Engineer: The target is a bacterial phosphoesterase, and the binder is an 87-residue minibinder.
Target sequence: MRVGVISDTHGYLNPKILQIFRGVQHIIHAGDIGTMDVIFNLSAIAPVIAVRGNMDTAEISSTYPEDHRLQLAGTDVFITHNGGMLLRSPNAFRARCGPKRPDAFIWGHTHRAENRVIDGMLSLNPGSAGKPMFDLPASVAVLNLEPGQPPRAEIVTL
Starting binder sequence: SPSPLQQLIEEIQGLSPEEVLRRVQALIAAGELPTEEEARQLKRKMADWATEQHAQIETEEQYAILEELGEAYDQLLAENEERRRRQ

Predicted complex (target, then binder):
Amino acid sequence: MRVGVISDTHGYLNPKILQIFRGVQHIIHAGDIGTMDVIFNLSAIAPVIAVRGNMDTAEISSTYPEDHRLQLAGTDVFITHNGGMLLRSPNAFRARCGPKRPDAFIWGHTHRAENRVIDGMLSLNPGSAGKPMFDLPASVAVLNLEPGQPPRAEIVTL
Amino acid sequence: SPSPLQQLIEEIQGLSPEEVLRRVQALIAAGELPTEEEARQLKRKMADWATEQHAQIETEEQYAILEELGEAYDQLLAENEERRRRQ
Repeated sequence: MRVGVISDTHGYLNPKILQIFRGVQHIIHAGDIGTMDVIFNLSAIAPVIAVRGNMDTAEISSTYPEDHRLQLAGTDVFITHNGGMLLRSPNAFRARCGPKRPDAFIWGHTHRAENRVIDGMLSLNPGSAGKPMFDLPASVAVLNLEPGQPPRAEIVTL
Repeated sequence: SPSPLQQLIEEIQGLSPEEVLRRVQALIAAGELPTEEEARQLKRKMADWATEQHAQIETEEQYAILEELGEAYDQLLAENEERRRRQ
């Protein structure tokens, strides 16, 4: 199973994303969506699972939860926007994620891509897919999920 | 003594977004464009600094300052690239 992972669009959707996410079975948006048009355009590719970010307001803030946890292809996936705060505090992490660590922890907020394993858990920040600022690269990720296998991801620079 | 641009490169990690914005705007207004080496140093420093600032943003007002800074910074770099093409 291939899953598109995107964050921090801030109302902008790069046309390259349509090709990069071609054939994915789900799309995860880790927050700071910006506008519902982002969701509508992503939905044309695959079903969208989203959380709200700190910059999301009005309809987006009332539509999407702060956190979301689900099973995808037998993989326990936890999605939150400000994941860095949780990763720095074991007590906060346990309070939000519970006693069982997820297999994949998907987050955003920092606009910095991260793809690493922490104590058997994939920590995935796809970076920002919004308009690039300060020469920081824009990016998304593709998450590969196979039953009985650790989740794997690839950061794709835009 | 170091130029205003060199001072920015050296000091940026301790500056607020508003102060960095004022300094970038002043550089543009004065026509003080970076050398190739200064541009490389500024890009590295700005990227590190901006990453820390994005992690700290909690309000729309804070984000708006960073957006204005991003536009000013792009202008500074674009004017520098224009100068280099004409040489």
Everything we say here about binding is inferred from computation, structures included; none of it is observed in an experiment. The starting design is the first baseline. Take L69->W, on helix 4 of the binder. Judge the variant: does predicted binding to the target drop?

Analyst: Yes, it is predicted to drop, so the baseline stays as it was. In the baseline, L69 packs against F134 of the target. W69 has no position the model is sure of, so that contact can't be counted on. A likely reason is size: tryptophan is much bulkier than leucine and may not fit the space beside F134.

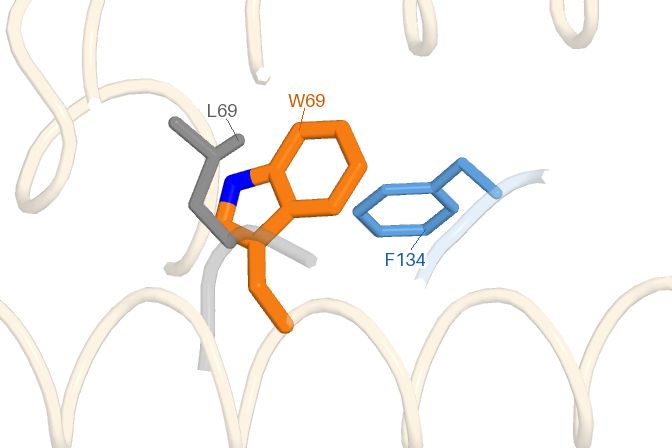
Close-up of L69->W with the target's F134, the old side chain in gray, the new one in orange and the target in blue. These views use one predicted model apiece and draw its polar contacts as dashes; the description keeps to bonds found in a majority of the models.

Engineer: Next is E60->P, at the helix 4 end nearest the loop. Is this mutation harmful or helpful?

Analyst: Helpful, by prediction, and P60 joins the baseline. E60 makes only marginal contact with the target's M55 and T57, whereas P60 packs against M55. Proline is uncharged and largely nonpolar, so it probably suits the methionine side chain better than a charged glutamate does.

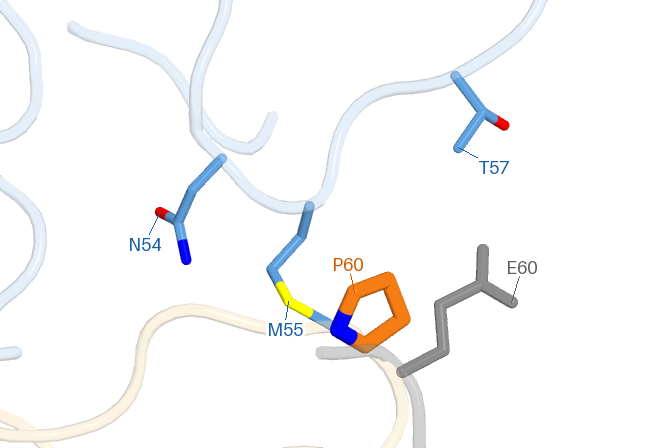
Close-up of E60->P, with N54, M55 and T57 of the target.

Engineer: With P60 in place, consider H54->S on helix 3. I'd welcome your opinion on whether it pushes the predicted affinity up or down.

Analyst: Neither direction, it seems, so H54 stays in the baseline. H54 rests on the target's H111 and F134. The smaller S54 still touches H111 but loses F134. The contacts alone don't explain why that loss carries no predicted cost.

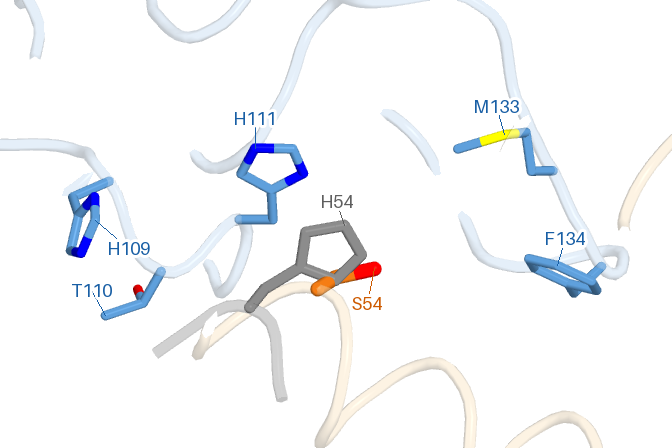
Close-up of H54->S, with H109, T110, H111, M133 and F134 of the target.

Engineer: A47->D is also on helix 3. Is the binder improved by it, according to the predictions?

Analyst: It appears not; predicted binding worsens by a large margin, and the baseline keeps A47. That alanine only grazes the target's F134 and L136. D47 can't be placed with confidence. The probable problem is charge: aspartate puts a negative charge beside two hydrophobic residues, with the target's own acidic D135 between them in sequence.

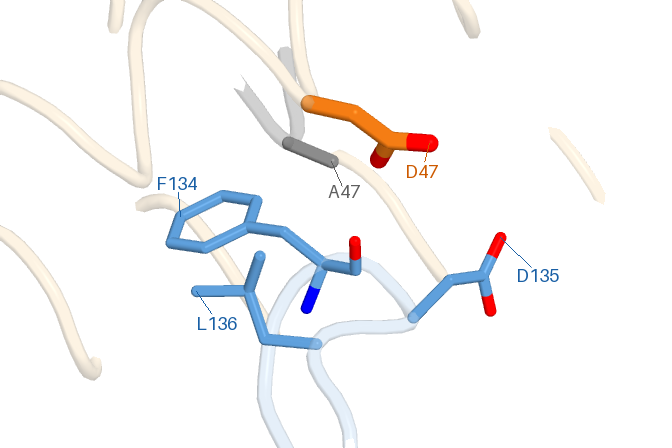
Close-up of A47->D, with F134, D135 and L136 of the target.

Engineer: Now the loop before helix 4, with E58->Y. Does predicted binding drop in this variant?

Analyst: No, it is predicted to hold steady, and E58 stays. On paper the tyrosine does more. E58 has a faint contact with the target's N54, while Y58 packs against H109 and its backbone hydrogen-bonds to N54. Elsewhere, the binder's L66 picks up a contact with F134. Why these gains bring no predicted benefit isn't clear from the contacts.

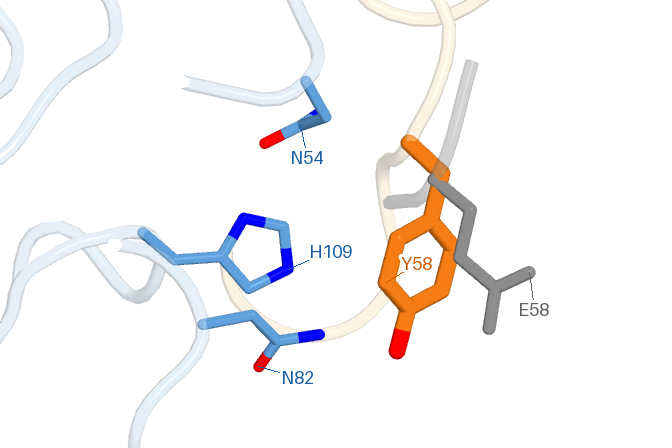
Close-up of E58->Y, with N54, N82 and H109 of the target.

Engineer: On helix 4, G70->N gives a bare position a polar side chain. Harmful or helpful?

Analyst: Helpful, by prediction, and N70 is carried forward. G70 has no side chain and scarcely meets the target's F134. N70 packs against M133 and F134, and its side chain hydrogen-bonds to the backbone of F134. The likely advantage is that asparagine offers both surface to pack and a polar group to bond.

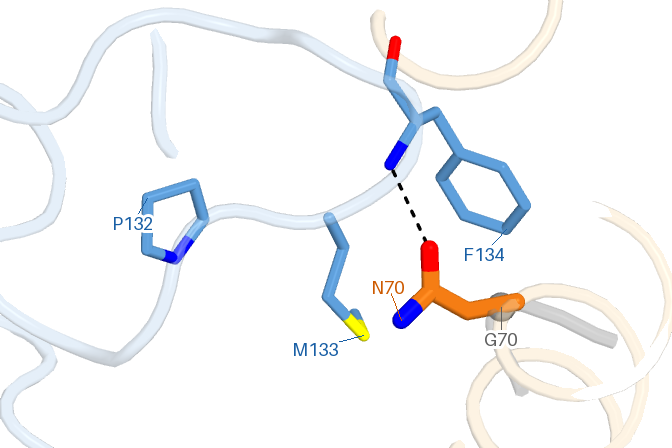
Close-up of G70->N, with P132, M133 and F134 of the target.

Engineer: The baseline now has P60 and N70. Does T51->V, on helix 3, push the predicted affinity up or down?

Analyst: Neither direction, it seems, and T51 remains. T51 packs against the target's R112. V51 keeps that contact and adds L136. The two side chains are close in size, which may be why the exchange matters so little.

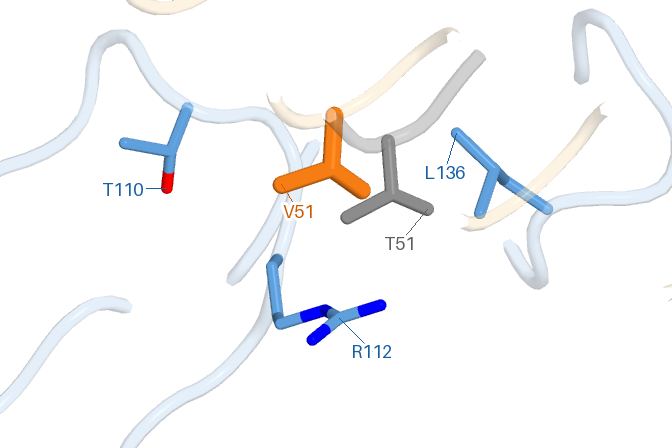
Close-up of T51->V, with T110, R112 and L136 of the target.

Engineer: A55->D puts a negative charge further along helix 3. Is the binder improved, as far as the model can tell?

Analyst: It appears not; no change is predicted, and A55 stays. A55 packs against the target's T110. D55 keeps that contact, its backbone hydrogen-bonds to H109, and it forms a salt bridge with R88. The opposite charges suit each other, but perhaps the gain is offset by the cost of taking both out of water.

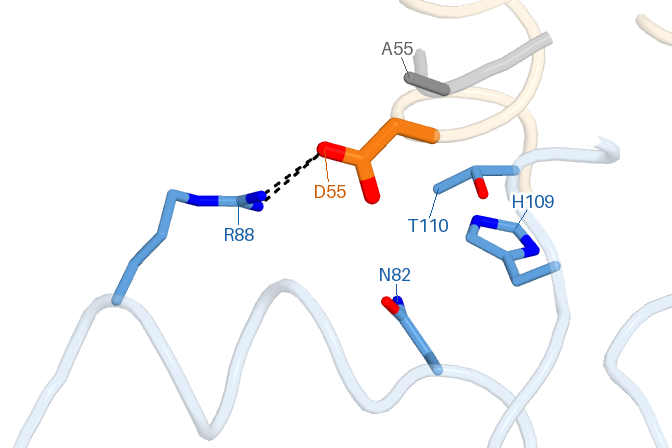
Close-up of A55->D, with N82, R88, H109 and T110 of the target.

Engineer: Back to position 47, this time with a large aromatic: A47->F. Does predicted binding drop?

Analyst: No, it is predicted to hold steady, and A47 stays. A47 packs against the target's L136, and F47 reaches D135, L136 and P137. Nearby, A50 gains L136, while H54 gains M133 and a hydrogen bond to H111. But T51 loses R112, and Y73 loses its hydrogen bond to D135. The gains and losses may roughly cancel.

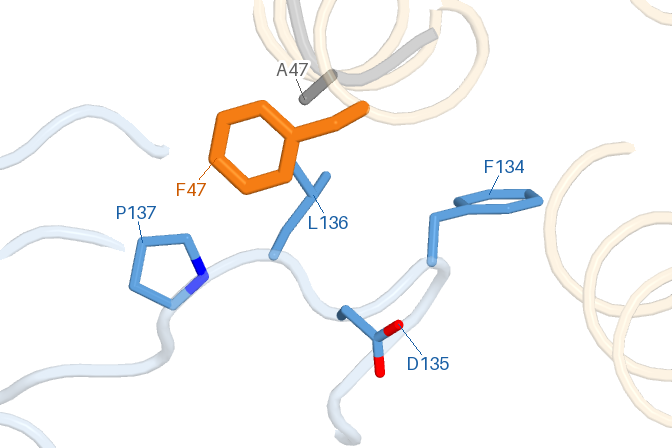
Close-up of A47->F, with F134, D135, L136 and P137 of the target.

Engineer: M46->F is one position earlier on helix 3. Harmful or helpful?

Analyst: Neither, by prediction, so M46 stays. Methionine and phenylalanine both pack against the target's F134. Both are large and hydrophobic, which probably makes them interchangeable here.

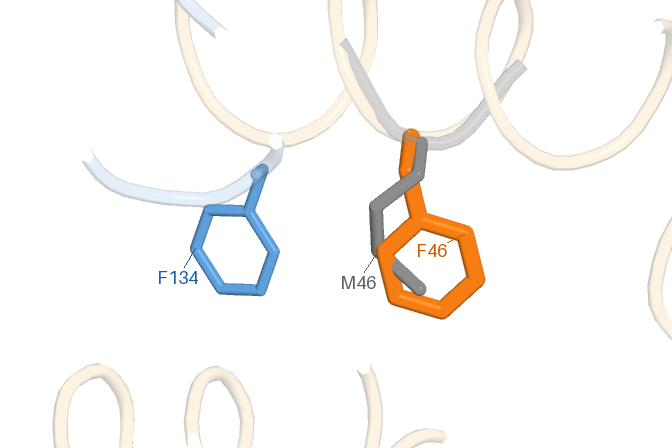
Close-up of M46->F, with F134 of the target.

Engineer: Position 54 again, now with H54->F. Up or down for the predicted affinity?

Analyst: Up, by prediction, and F54 enters the baseline. H54 touches the target's H111 and F134. F54 packs against T110, H111, M133, F134 and L136. The binder's I57 also gains M55, while Y63 loses M133. The likely reason is that a nonpolar aromatic ring suits this largely hydrophobic patch better than the more polar histidine.

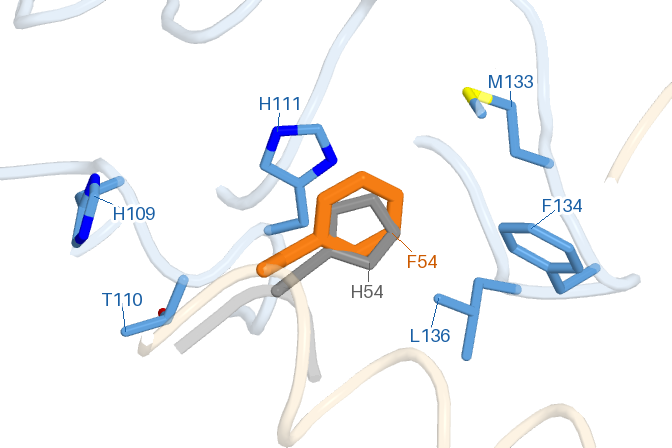
Close-up of H54->F, with H109, T110, H111, M133, F134 and L136 of the target.

Engineer: Since F54 changes the surroundings, T51->V is worth asking about again. Is the binder improved by it this time, in the model?

Analyst: It appears not; nothing changes in the prediction, and T51 stays. The contacts shift as they did before F54: T51 packs against the target's R112, and V51 packs against R112 and L136. The extra hydrophobic contact again seems too small to register.

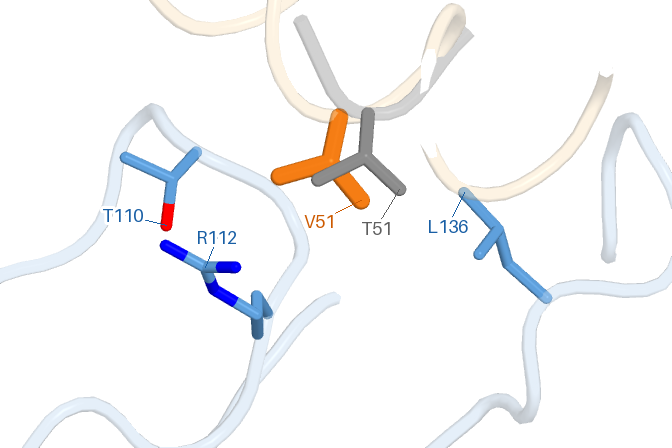
Close-up of T51->V, with the target's T110, R112 and L136.

Engineer: In the loop, E58->H replaces an acid with an aromatic ring that can carry a positive charge. Does predicted binding drop?

Analyst: No, it is predicted to hold steady, and E58 stays. Both E58 and H58 only skim the target's N54, M55, N82 and H109. With so little contact either way, the side chain's identity probably counts for little.

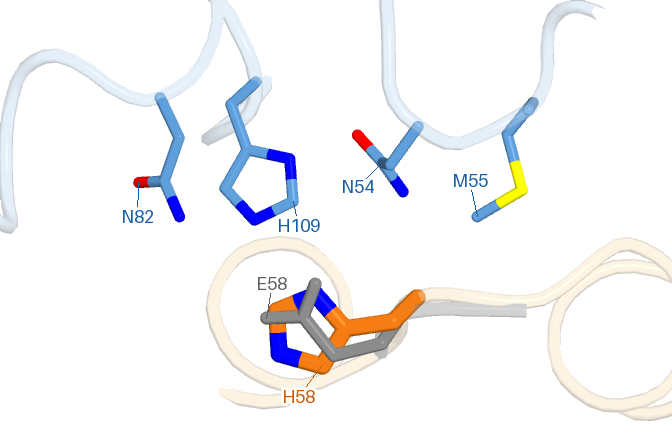
Close-up of E58->H, with N54, M55, N82 and H109 of the target.

Engineer: Its neighbor in the loop is next, with T59->L. Harmful or helpful?

Analyst: Neither, by prediction, and T59 stays. T59 has a marginal contact with the target's M55, and L59 has no more than that. Leucine is the more hydrophobic residue, but it presumably can't help without closer contact.

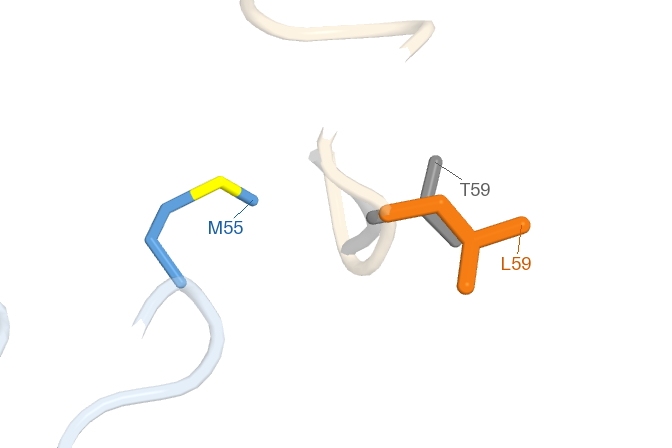
Close-up of T59->L, with M55 of the target.

Engineer: Y73->G, on helix 4, removes a whole side chain. Does it push the predicted affinity up or down?

Analyst: Neither direction, it seems, and Y73 stays. That is surprising. Y73 packs against the target's F134 and hydrogen-bonds to D135, while G73 keeps no steady contact with the target. The contacts don't explain why losing both costs nothing in the prediction.

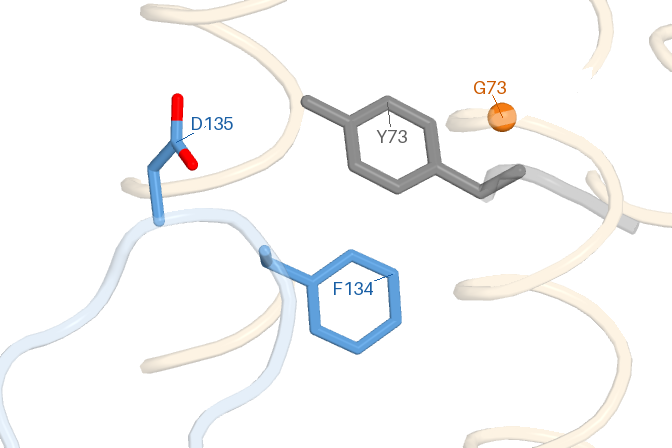
Close-up of Y73->G, with F134 and D135 of the target.

Engineer: A50->L enlarges a small residue on helix 3. Is the binder improved by it, on the model's evidence?

Analyst: It appears not; predicted binding worsens by a large margin, and A50 stays. A50 packs against the target's F134. L50 does too and adds L136, but F54 then loses M133, F134 and L136. The larger leucine probably crowds F54 out of its place.

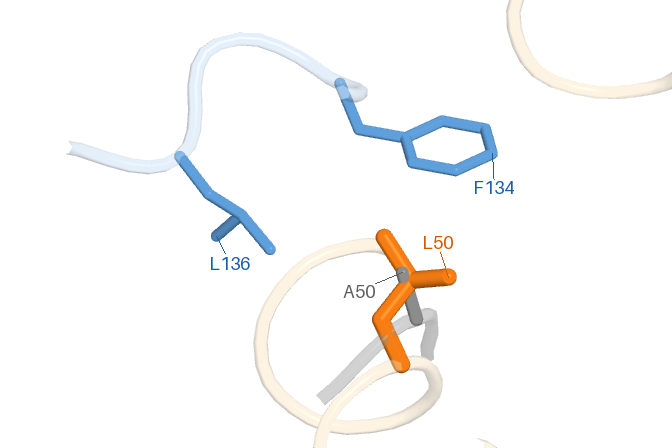
Close-up of A50->L, with F134 and L136 of the target.

Engineer: Further along helix 4 there is L77->I. Does predicted binding drop?

Analyst: No, it is predicted to hold steady, and L77 stays. L77 only brushes the target's D135, and I77 has no steady contact at all. Elsewhere, L66 loses F134, and the backbone hydrogen bond to H109 passes from A55 to I57, which gives up its own to N54. Leucine and isoleucine are the same size and equally uncharged, so a small effect is plausible.

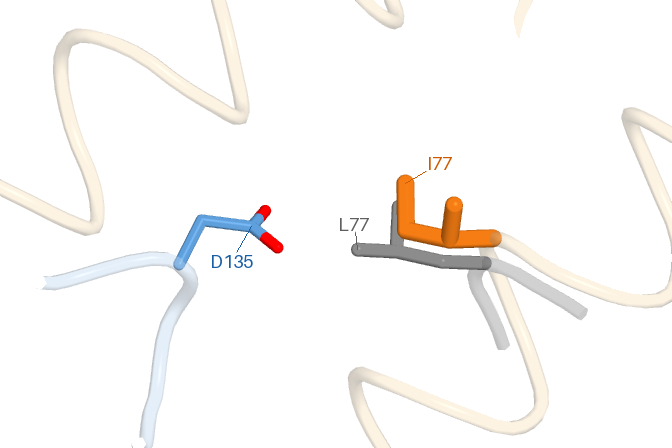
Close-up of L77->I, with D135 of the target.

Engineer: Position 47 once more, with A47->P, against the baseline carrying P60, N70 and F54. Harmful or helpful?

Analyst: Helpful, by prediction, and P47 joins the baseline. A47 barely meets the target's F134 and L136, while P47 packs against D135 and L136. Around it, D48 forms a salt bridge with R112, T51 hydrogen-bonds to R112, and the backbone of I57 hydrogen-bonds to H109. Proline adds nonpolar surface without charge, which may suit L136, though the contacts can't show how much each change contributes.

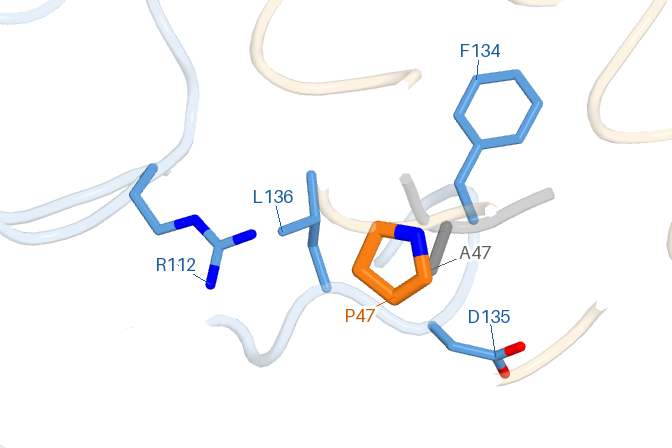
Close-up of A47->P, with R112, F134, D135 and L136 of the target.

Engineer: Which design finishes on top?

Analyst: The last baseline, which combines E60->P, G70->N, H54->F and A47->P. It is predicted to bind far better than the starting design, and its interface is modelled with confidence.
Final binder sequence: SPSPLQQLIEEIQGLSPEEVLRRVQALIAAGELPTEEEARQLKRKMPDWATEQFAQIETPEQYAILEELNEAYDQLLAENEERRRRQ

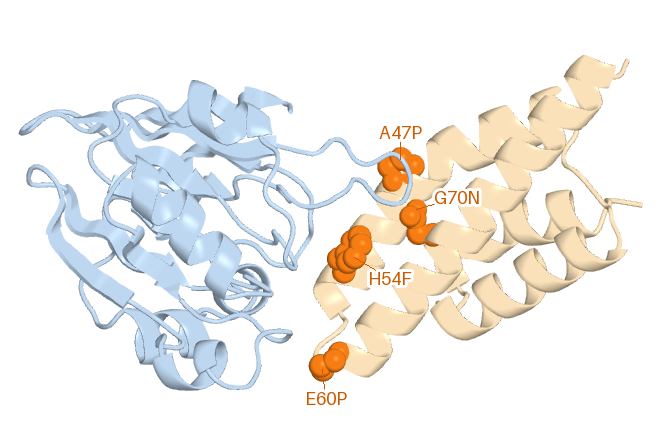
The whole final complex, with the target in pale blue, the binder in pale orange and the side chains that differ from the start as orange spheres.

Engineer: What does this target want from a binder?

Analyst: The predictions favor a hydrophobic surface built around the target's F134, with polar groups at its edges. Position 54 is the clearest case: phenylalanine is favored over histidine, and serine does no better than histidine. Position 46 accepts methionine or phenylalanine.

Size needs care. Position 50 favors alanine, since leucine there disturbs F54, and position 69 favors leucine over tryptophan. Position 47 favors proline; phenylalanine brings no gain over alanine, and aspartate is strongly disfavored. Those three were judged against different baselines, so they are not a strict ranking.

At the edges, asparagine at 70 is favored for packing and bonding at F134, and proline at 60 for covering M55. D48 and T51 both engage R112 in the final model, but D48 was never varied, and valine does as well as threonine at 51.

Other positions look tolerant: 55 accepts alanine or aspartate, and 58, 59 and 77 show no predicted response to the changes tried. Y73 touches F134 and D135, yet glycine costs nothing there, so a visible contact is not proof of importance. Y63 and L66 also touch the target but remain untested. Above all, avoid a negative charge at 47 and extra bulk at 50 or 69.